# Mutating a nanobody against an acyl carrier protein

The target is an acyl carrier protein from a Gammaproteobacteria bacterium: MSQQIEDYIVTHIAERRGIAEGEVDRQADMFENGYIDSLAVFNMILLLEERFGVRLTEQTLVDPSIYTVHGLAATIGRQIAGT

The starting nanobody binder, numbered sequentially along its chain: QVQLVESGGGLVQAGGSLRLSCAASGYTLSDMVTGWYRQAPGKERELVAGINEYGDRTYYADSVKGRFTISRDNAKNTVYLQMNSLKPEDTAVYYCAAERAEPGSETYWGQGTQVTVSS

The predicted pose of the binder on its target:
Amino acid sequence: MSQQIEDYIVTHIAERRGIAEGEVDRQADMFENGYIDSLAVFNMILLLEERFGVRLTEQTLVDPSIYTVHGLAATIGRQIAGT
Amino acid sequence: QVQLVESGGGLVQAGGSLRLSCAASGYTLSDMVTGWYRQAPGKERELVAGINEYGDRTYYADSVKGRFTISRDNAKNTVYLQMNSLKPEDTAVYYCAAERAEPGSETYWGQGTQVTVSS
């Protein structure tokens, strides 16, 4: 489950940046590495919510653990499992 | 070709209000996530407000929460930023930006409109 979510996020980043999916560091901070800017993060979160049927709270969205591809996917995976 | 045109900027006294408009042509905004960025001289641009394609999800930067309101009118193909209780710190060029609500979308930018808040 979490891997499937990671793969979706990586595809989004790779397509936006014009890079290969293998070049996306899933453990790196997406903002500090220039993978994504603020409107694109907002858009991606909305796409994830729609794709996986979840709604992220403001408390979740400020948690630094979601700033990486891996951390965001794990957070979404836990919400799917808890519903 | 998506073209975004901002309007409504100008000079205003602190505590005043302005309403910015972003009208789109070449595309319908009903398929797009839209936002307002601002950039003050010598600073990086920052997203101050965003709205999803349906108008039911919004984002605000902490510095503008409670003072700024983003909205959309899909019939007019336009997004608005209502700016109340303006402060000199809000002085910047304001840019409308839009992305299609799909993976890998690119960002379209307006030309910017100057907002100057005098004390």

All structures and effects described here come from computation, not experiment.

## Val33Tyr, Ile51Leu, Tyr54Trp

What happens to binding when we mutate the binder's valine 33 to tyrosine, isoleucine 51 to leucine and tyrosine 54 to tryptophan? Predicted binding is severely impaired, and no reliable complex emerges. Val33 originally rests against the target's Phe42 and Asn43, where a tyrosine ring may be too bulky, though the other mutations could share the blame. The starting sequence remains our working design.

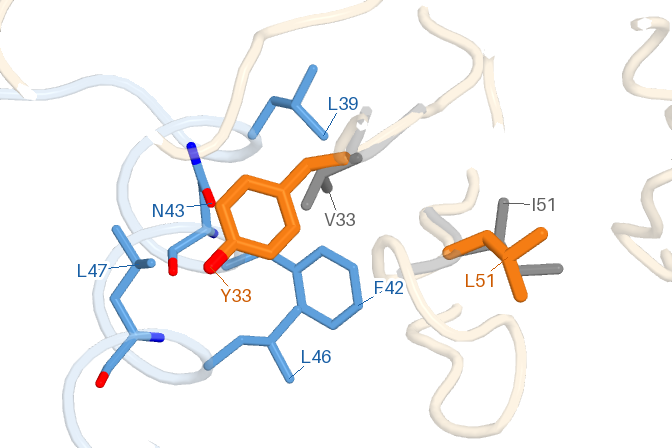
Valine 33 to tyrosine and isoleucine 51 to leucine on the earlier pose, with old side chains gray, new ones orange and target residues, including Phe42 and Asn43, blue. Only one of the repeated predictions is pictured each time, with dashes for its possible hydrogen bonds; a bond that most other predictions lack is treated as absent in the text.

## Gly35Lys, Ala97Ser, Thr107Ser

Is binding stronger or weaker with glycine 35 to lysine, alanine 97 to serine and threonine 107 to serine? Far weaker, by prediction, with no dependable pose. Gly35 and Ala97 originally graze the target's Leu39, and Thr107 hydrogen-bonds to its Arg16. A long, charged lysine plausibly fits badly beside that leucine.

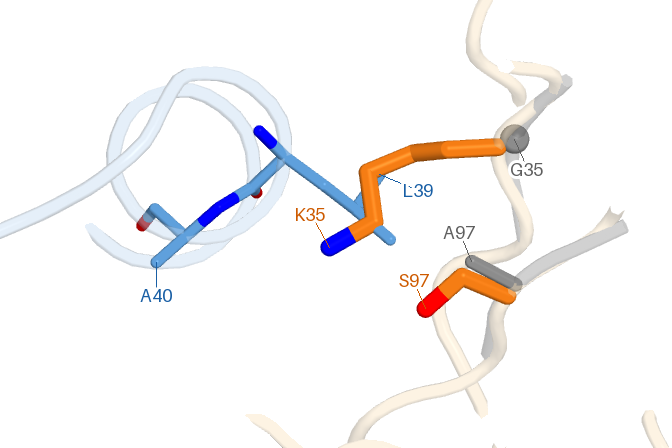
Glycine 35 to lysine and alanine 97 to serine on the earlier pose, near target Leu39 and Ala40.

## Arg57Phe, Tyr59Thr, Glu102Ile

Do arginine 57 to phenylalanine, tyrosine 59 to threonine and glutamate 102 to isoleucine make a poorer binder? Yes, a much poorer one is predicted, and its placement is uncertain. Phenylalanine cannot reproduce Arg57's salt bridge to the target's Glu49, and threonine offers target Phe42 less surface than Tyr59 does. Either loss could matter.

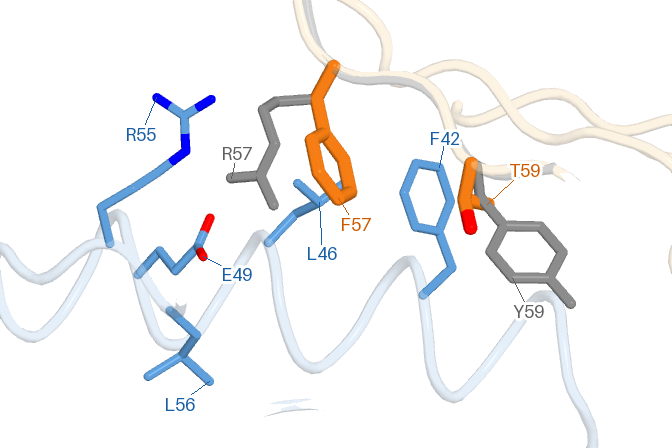
Arginine 57 to phenylalanine and tyrosine 59 to threonine on the earlier pose, near target Phe42 and Glu49.

## Ile51Tyr, Arg57Trp, Thr107Ile

What should we expect from isoleucine 51 to tyrosine, arginine 57 to tryptophan and threonine 107 to isoleucine? Binding is likely much impaired, and there is no trustworthy pose to inspect. The new side chains cannot supply the salt bridge to target Glu49 or threonine's hydrogen bond to target Arg16, suggesting that bulk is a poor substitute for polar pairing.

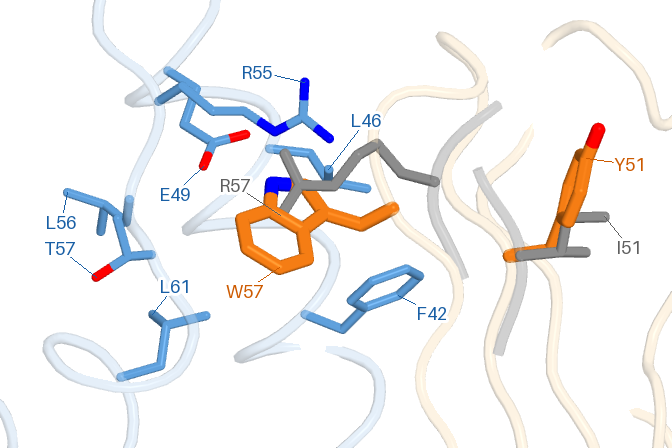
Arginine 57 to tryptophan and isoleucine 51 to tyrosine on the earlier pose, near target Phe42 and Glu49.

## Pro103His

What does proline 103 to histidine do to binding? It leaves predicted binding essentially unchanged. Proline brushes the target's Tyr8, His12, Glu15 and Leu47, while histidine brushes only Glu15. Hydrogen bonds to target Arg16 and Asp37 switch binder partners, apparently an even trade. We keep proline.

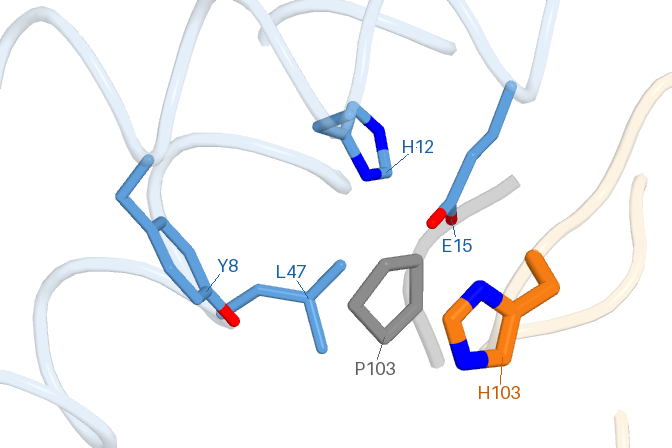
Proline 103 to histidine, near target His12 and Glu15.

## Glu106Thr

Does glutamate 106 to threonine make binding stronger or weaker? Neither: the predictions are about equal. Neither side chain holds a lasting contact with the target, and although binder Glu99 gains a hydrogen bond to the backbone of target Ala40, the working design stands.

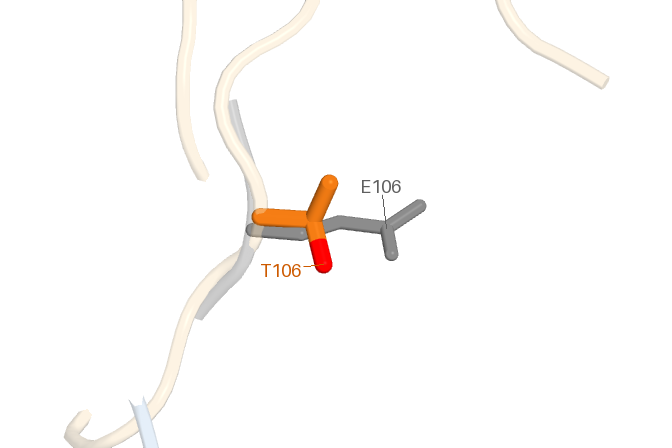
Glutamate 106 to threonine, with no target residue close enough to draw.

## Glu99Val

Does glutamate 99 to valine give a poorer binder? No, it gives a better predicted binder, which becomes the working design. Glutamate forms a salt bridge with the target's Arg16 and a hydrogen bond with its Asn43, but also lies near its negatively charged Asp37. Valine gives up those bonds and nestles against target Leu39 and Asn43.

Elsewhere, binder Val33 reaches target Leu46, and binder Tyr37 and Arg57 gain hydrogen bonds to the target's backbone. A shorter side chain that escapes the repulsion may let the whole interface settle.

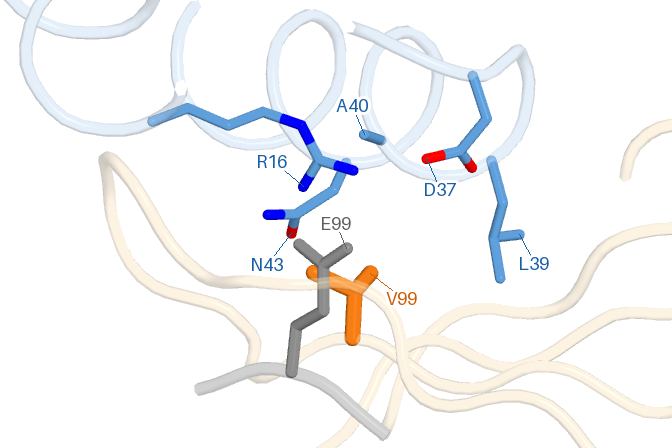
Glutamate 99 to valine, near target Arg16, Asp37, Leu39 and Asn43.

## Val33Asn, Glu102Asp, Pro103Ser

How should valine 33 to asparagine, glutamate 102 to aspartate and proline 103 to serine compare with the working design? Binding is likely impaired. Val33 lies against the target's Leu39, Phe42, Asn43 and Leu46, whereas asparagine only hydrogen-bonds to Asn43. Ser103 likewise exchanges packing for a backbone hydrogen bond to target His12. The new bonds may not repay the lost hydrophobic contact.

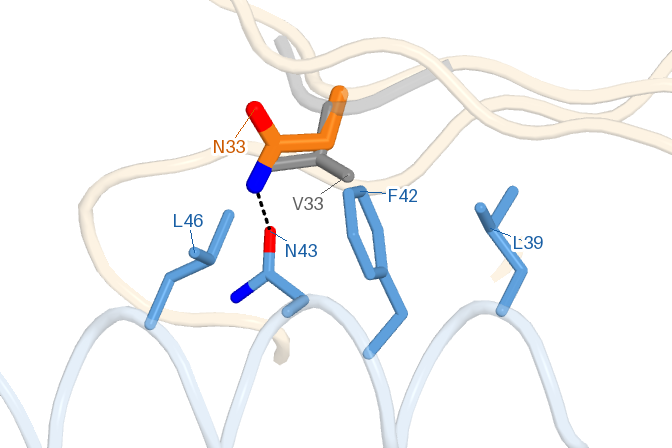
Valine 33 to asparagine, near target Leu39, Phe42, Asn43 and Leu46.

## Gly50Asn, Val99Ile, Gly104Ala

How do glycine 50 to asparagine, valine 99 to isoleucine and glycine 104 to alanine affect binding? They impair it in the prediction. Asn50 adds contact with target Leu39 and Phe42, but position 104 loses its backbone hydrogen bond to target His12, and binder Tyr37 loses its bonds to target Asp37 and Ser38. Each replacement is larger, so together they may nudge the binder out of register.

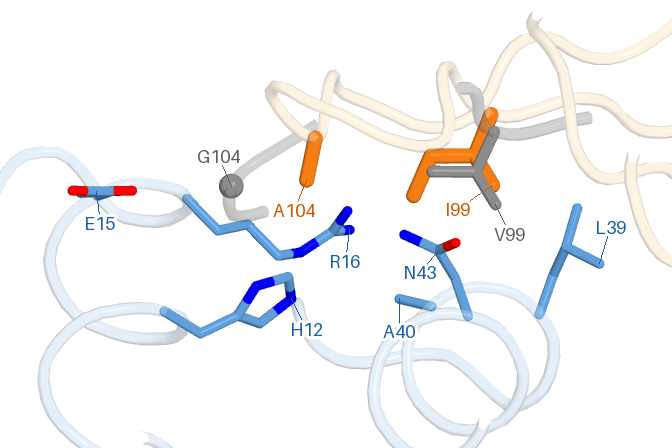
Valine 99 to isoleucine and glycine 104 to alanine, near target His12, Leu39 and Ala40.

## Gly50Lys, Arg100Thr, Ala101Tyr

Which word fits binding after glycine 50 to lysine, arginine 100 to threonine and alanine 101 to tyrosine: stronger or weaker? Weaker by far, the prediction says, with no convincing pose. Gly50 sits at the edge of the target's Leu39 and Phe42, where lysine's length and charge may be unwelcome, though this design cannot isolate that effect.

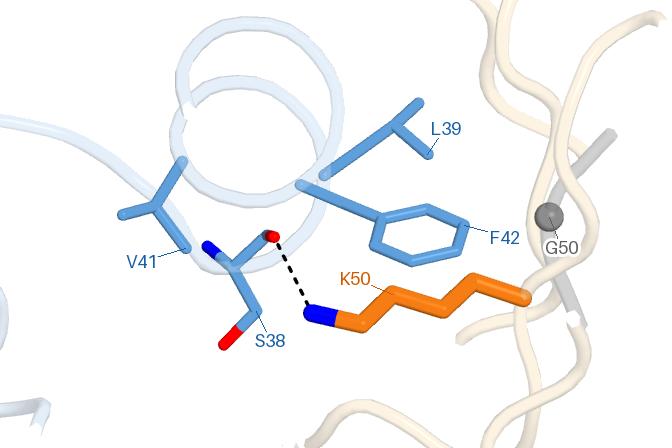
Glycine 50 to lysine, near target Leu39 and Phe42.

## Thr58Leu, Pro103Thr, Thr107Gln

Is the binder poorer with threonine 58 to leucine, proline 103 to threonine and threonine 107 to glutamine? Yes, it is predicted to be. Gln107 retains hydrogen bonds to the target's Arg16 and Asp37 but loses the close fit against Asp37. Thr103 gives up proline's packing with target His12 and Leu47 for a backbone hydrogen bond. Shape may matter even when polar partners are preserved.

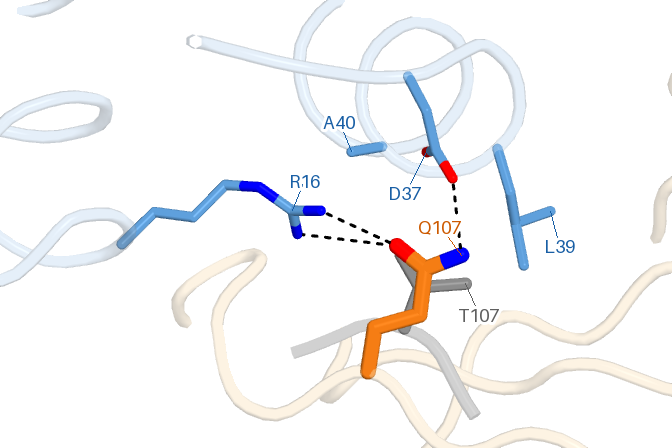
Threonine 107 to glutamine, near target Arg16 and Asp37.

## Thr34His, Val99Asp, Pro103His

What outcome do you expect from threonine 34 to histidine, valine 99 to aspartate and proline 103 to histidine? Binding is likely improved, and all three enter the working design. Asp99 recovers the salt bridge to target Arg16 and the hydrogen bond to Asn43 while still touching Leu39. Being shorter than glutamate, it seems to manage this without crowding target Asp37.

His34 only skims the target and His103 has no stable contact, while binder Tyr59 and Asp62 newly meet target Leu61 and Val62, respectively. Aspartate offers a tempting explanation, but the gain belongs to the combination.

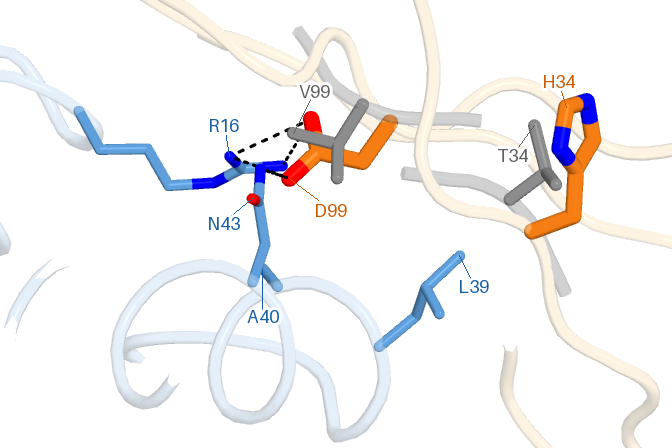
Valine 99 to aspartate and threonine 34 to histidine, near target Arg16, Leu39 and Asn43.

## Tyr59Leu

What effect does tyrosine 59 to leucine have? Computed binding stays about the same, and we retain tyrosine. Both side chains lean on the target's Phe42 and Leu61, so this patch appears to need hydrophobic surface without insisting on a ring.

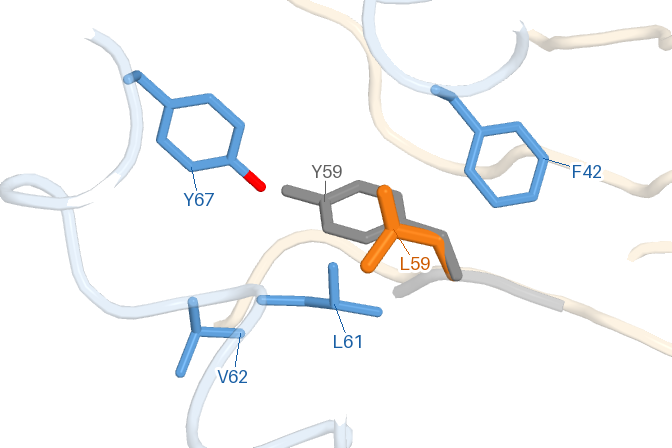
Tyrosine 59 to leucine, near target Phe42 and Leu61.

## Glu102Arg, Ser105Lys, Glu106Thr

Is binding stronger or weaker after glutamate 102 to arginine, serine 105 to lysine and glutamate 106 to threonine? Stronger, as modelled, and this becomes the working design. Glu102 has no persistent partner, whereas arginine forms a salt bridge with the target's Glu50, lies along its Leu47 and makes a backbone hydrogen bond to its Asn43.

Lys105 and Thr106 make only glancing contact. Still, all three mutations make the binder more positive, which may suit this acidic target, so arginine cannot take sole credit.

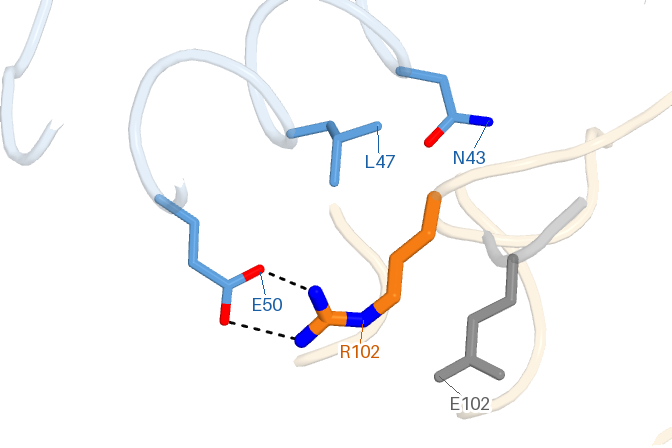
Glutamate 102 to arginine, near target Asn43, Leu47 and Glu50.

## Gly35Asp

Does glycine 35 to aspartate produce a poorer binder? Yes, a far poorer one in the prediction, with no reliable docking. Here one mutation is responsible. Gly35 lies just beside the target's Leu39, and since the design carrying lysine here also fares badly, the spot probably has little tolerance for bulk or charge.

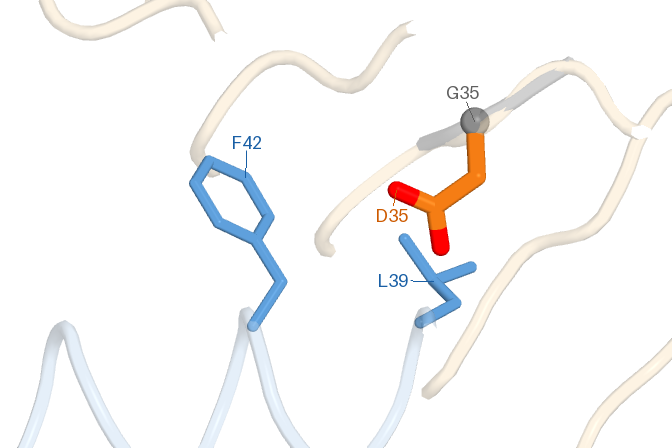
Glycine 35 to aspartate on the earlier pose, near target Leu39 and Phe42.

## Thr28Ser

What should threonine 28 to serine do relative to the working design? Binding is likely comparable. Neither residue engages the target steadily, so removing a methyl group presumably has little to disturb. Threonine stays.

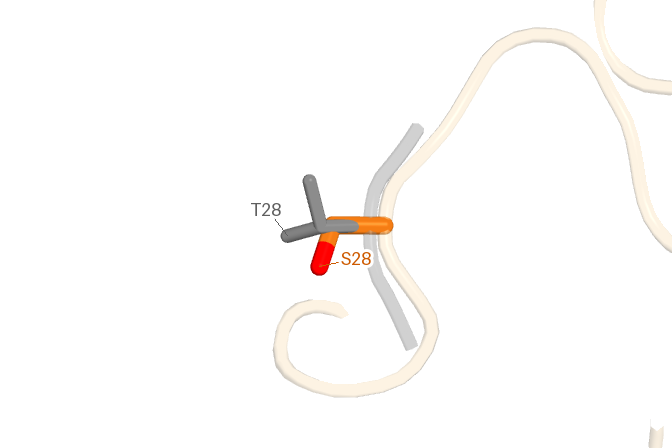
Threonine 28 to serine, with no target residue near enough to show.

## Arg57Lys, Thr58Asp, Ala97Leu

What do arginine 57 to lysine, threonine 58 to aspartate and alanine 97 to leucine do to binding? They are predicted to impair it greatly. Lys57 preserves the salt bridge to target Glu49 but loses the hydrogen bond to the backbone of target Leu56. Leu97 presses against target Leu39, while binder Tyr37 loses its hold on that leucine and on target Asp37. The larger residue may be displacing a more valuable contact.

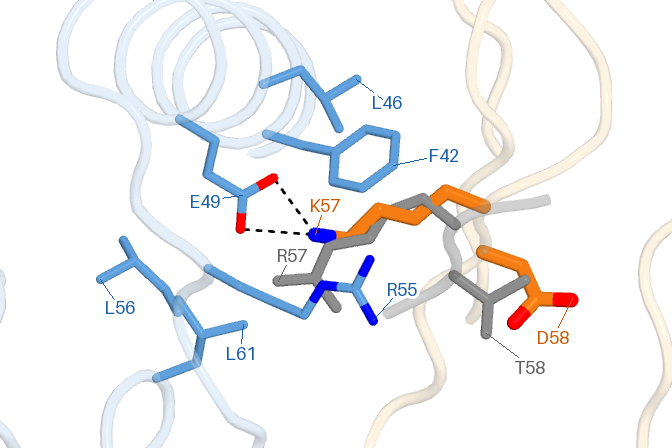
Arginine 57 to lysine and threonine 58 to aspartate, near target Glu49 and Leu56.

## His34Glu, Gly104Arg, Thr107Leu

Do histidine 34 to glutamate, glycine 104 to arginine and threonine 107 to leucine make binding stronger or weaker? Much weaker, as computed. Arg104 gains contact with the target's Glu15, but glycine's backbone hydrogen bond to its Arg16 disappears. Leu107 touches target Asp37 and Leu39 without replacing threonine's hydrogen bonds, possibly leaving charged groups covered but poorly paired.

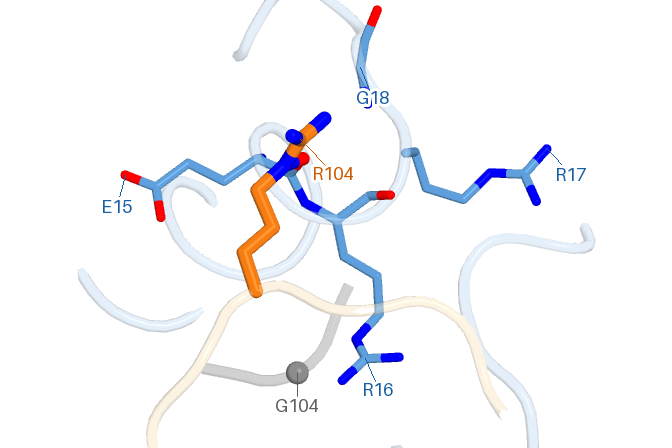
Glycine 104 to arginine, near target Glu15 and Arg16.

## Gly104Gln, Lys105Glu, Thr107Tyr

Is a design with glycine 104 to glutamine, lysine 105 to glutamate and threonine 107 to tyrosine a poorer binder? Yes, it is expected to be far poorer. Tyr107 spreads across the target's Arg16, Asp37, Leu39 and Ala40, yet binder positions 104 and 107 both stop hydrogen-bonding to Arg16, and binder Tyr37 lets go of target Ser38. Extra local contact may come at the expense of the wider fit.

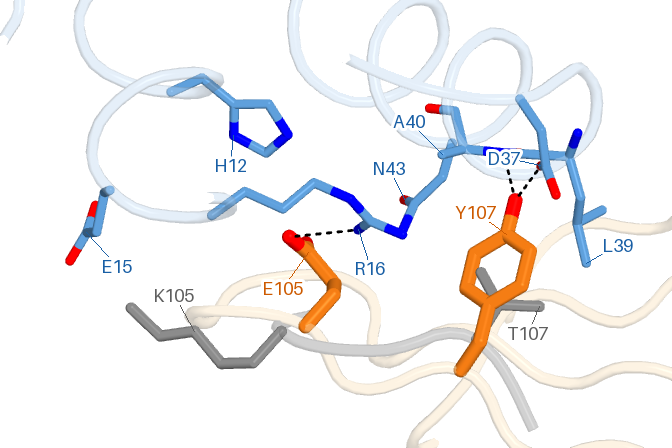
Threonine 107 to tyrosine and lysine 105 to glutamate, near target Arg16, Asp37 and Ala40.

## What the target wants from a binder

The best design overall is predicted to bind far better than the start, and its mutations give it His34, Asp99, Arg102, His103, Lys105 and Thr106: QVQLVESGGGLVQAGGSLRLSCAASGYTLSDMVHGWYRQAPGKERELVAGINEYGDRTYYADSVKGRFTISRDNAKNTVYLQMNSLKPEDTAVYYCAADRARHGKTTYWGQGTQVTVSS

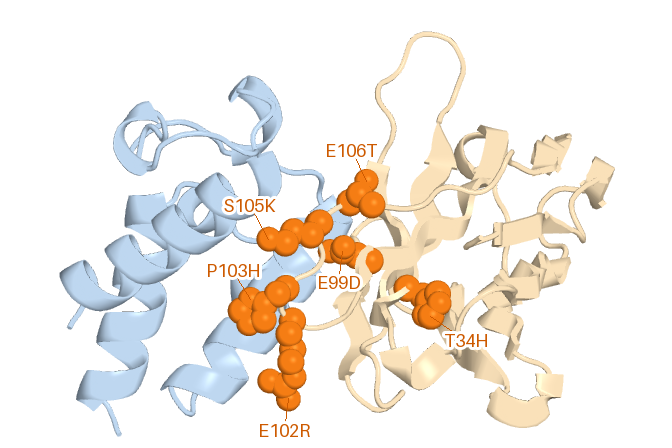
The whole final complex, with the target pale blue, the binder pale orange and side chains that differ from the start as orange spheres.

The predictions favor hydrophobic cover for the target's Leu39, Phe42 and Leu61. The binder supplies this through Val33, its own Leu47, tyrosine or leucine at 59, and Tyr37, which also hydrogen-bonds to target Asp37 and the adjoining backbone.

Around that core, they favor polar side chains with the right reach: binder Arg57 for target Glu49, Arg102 for target Glu50, a short Asp99 for target Arg16 and Asn43, and a compact Thr107 for target Arg16 and Asp37.

They disfavor aspartate in place of the binder's Gly35, and the longer glutamate at 99. With less certainty, because the mutations come in groups, they also disfavor enlarging the binder's Gly50, Ala97 or Gly104 and replacing its Val33, Arg57 or Thr107. Throughout, added bulk tends to weaken predicted binding when it costs the hydrogen bonds already in place.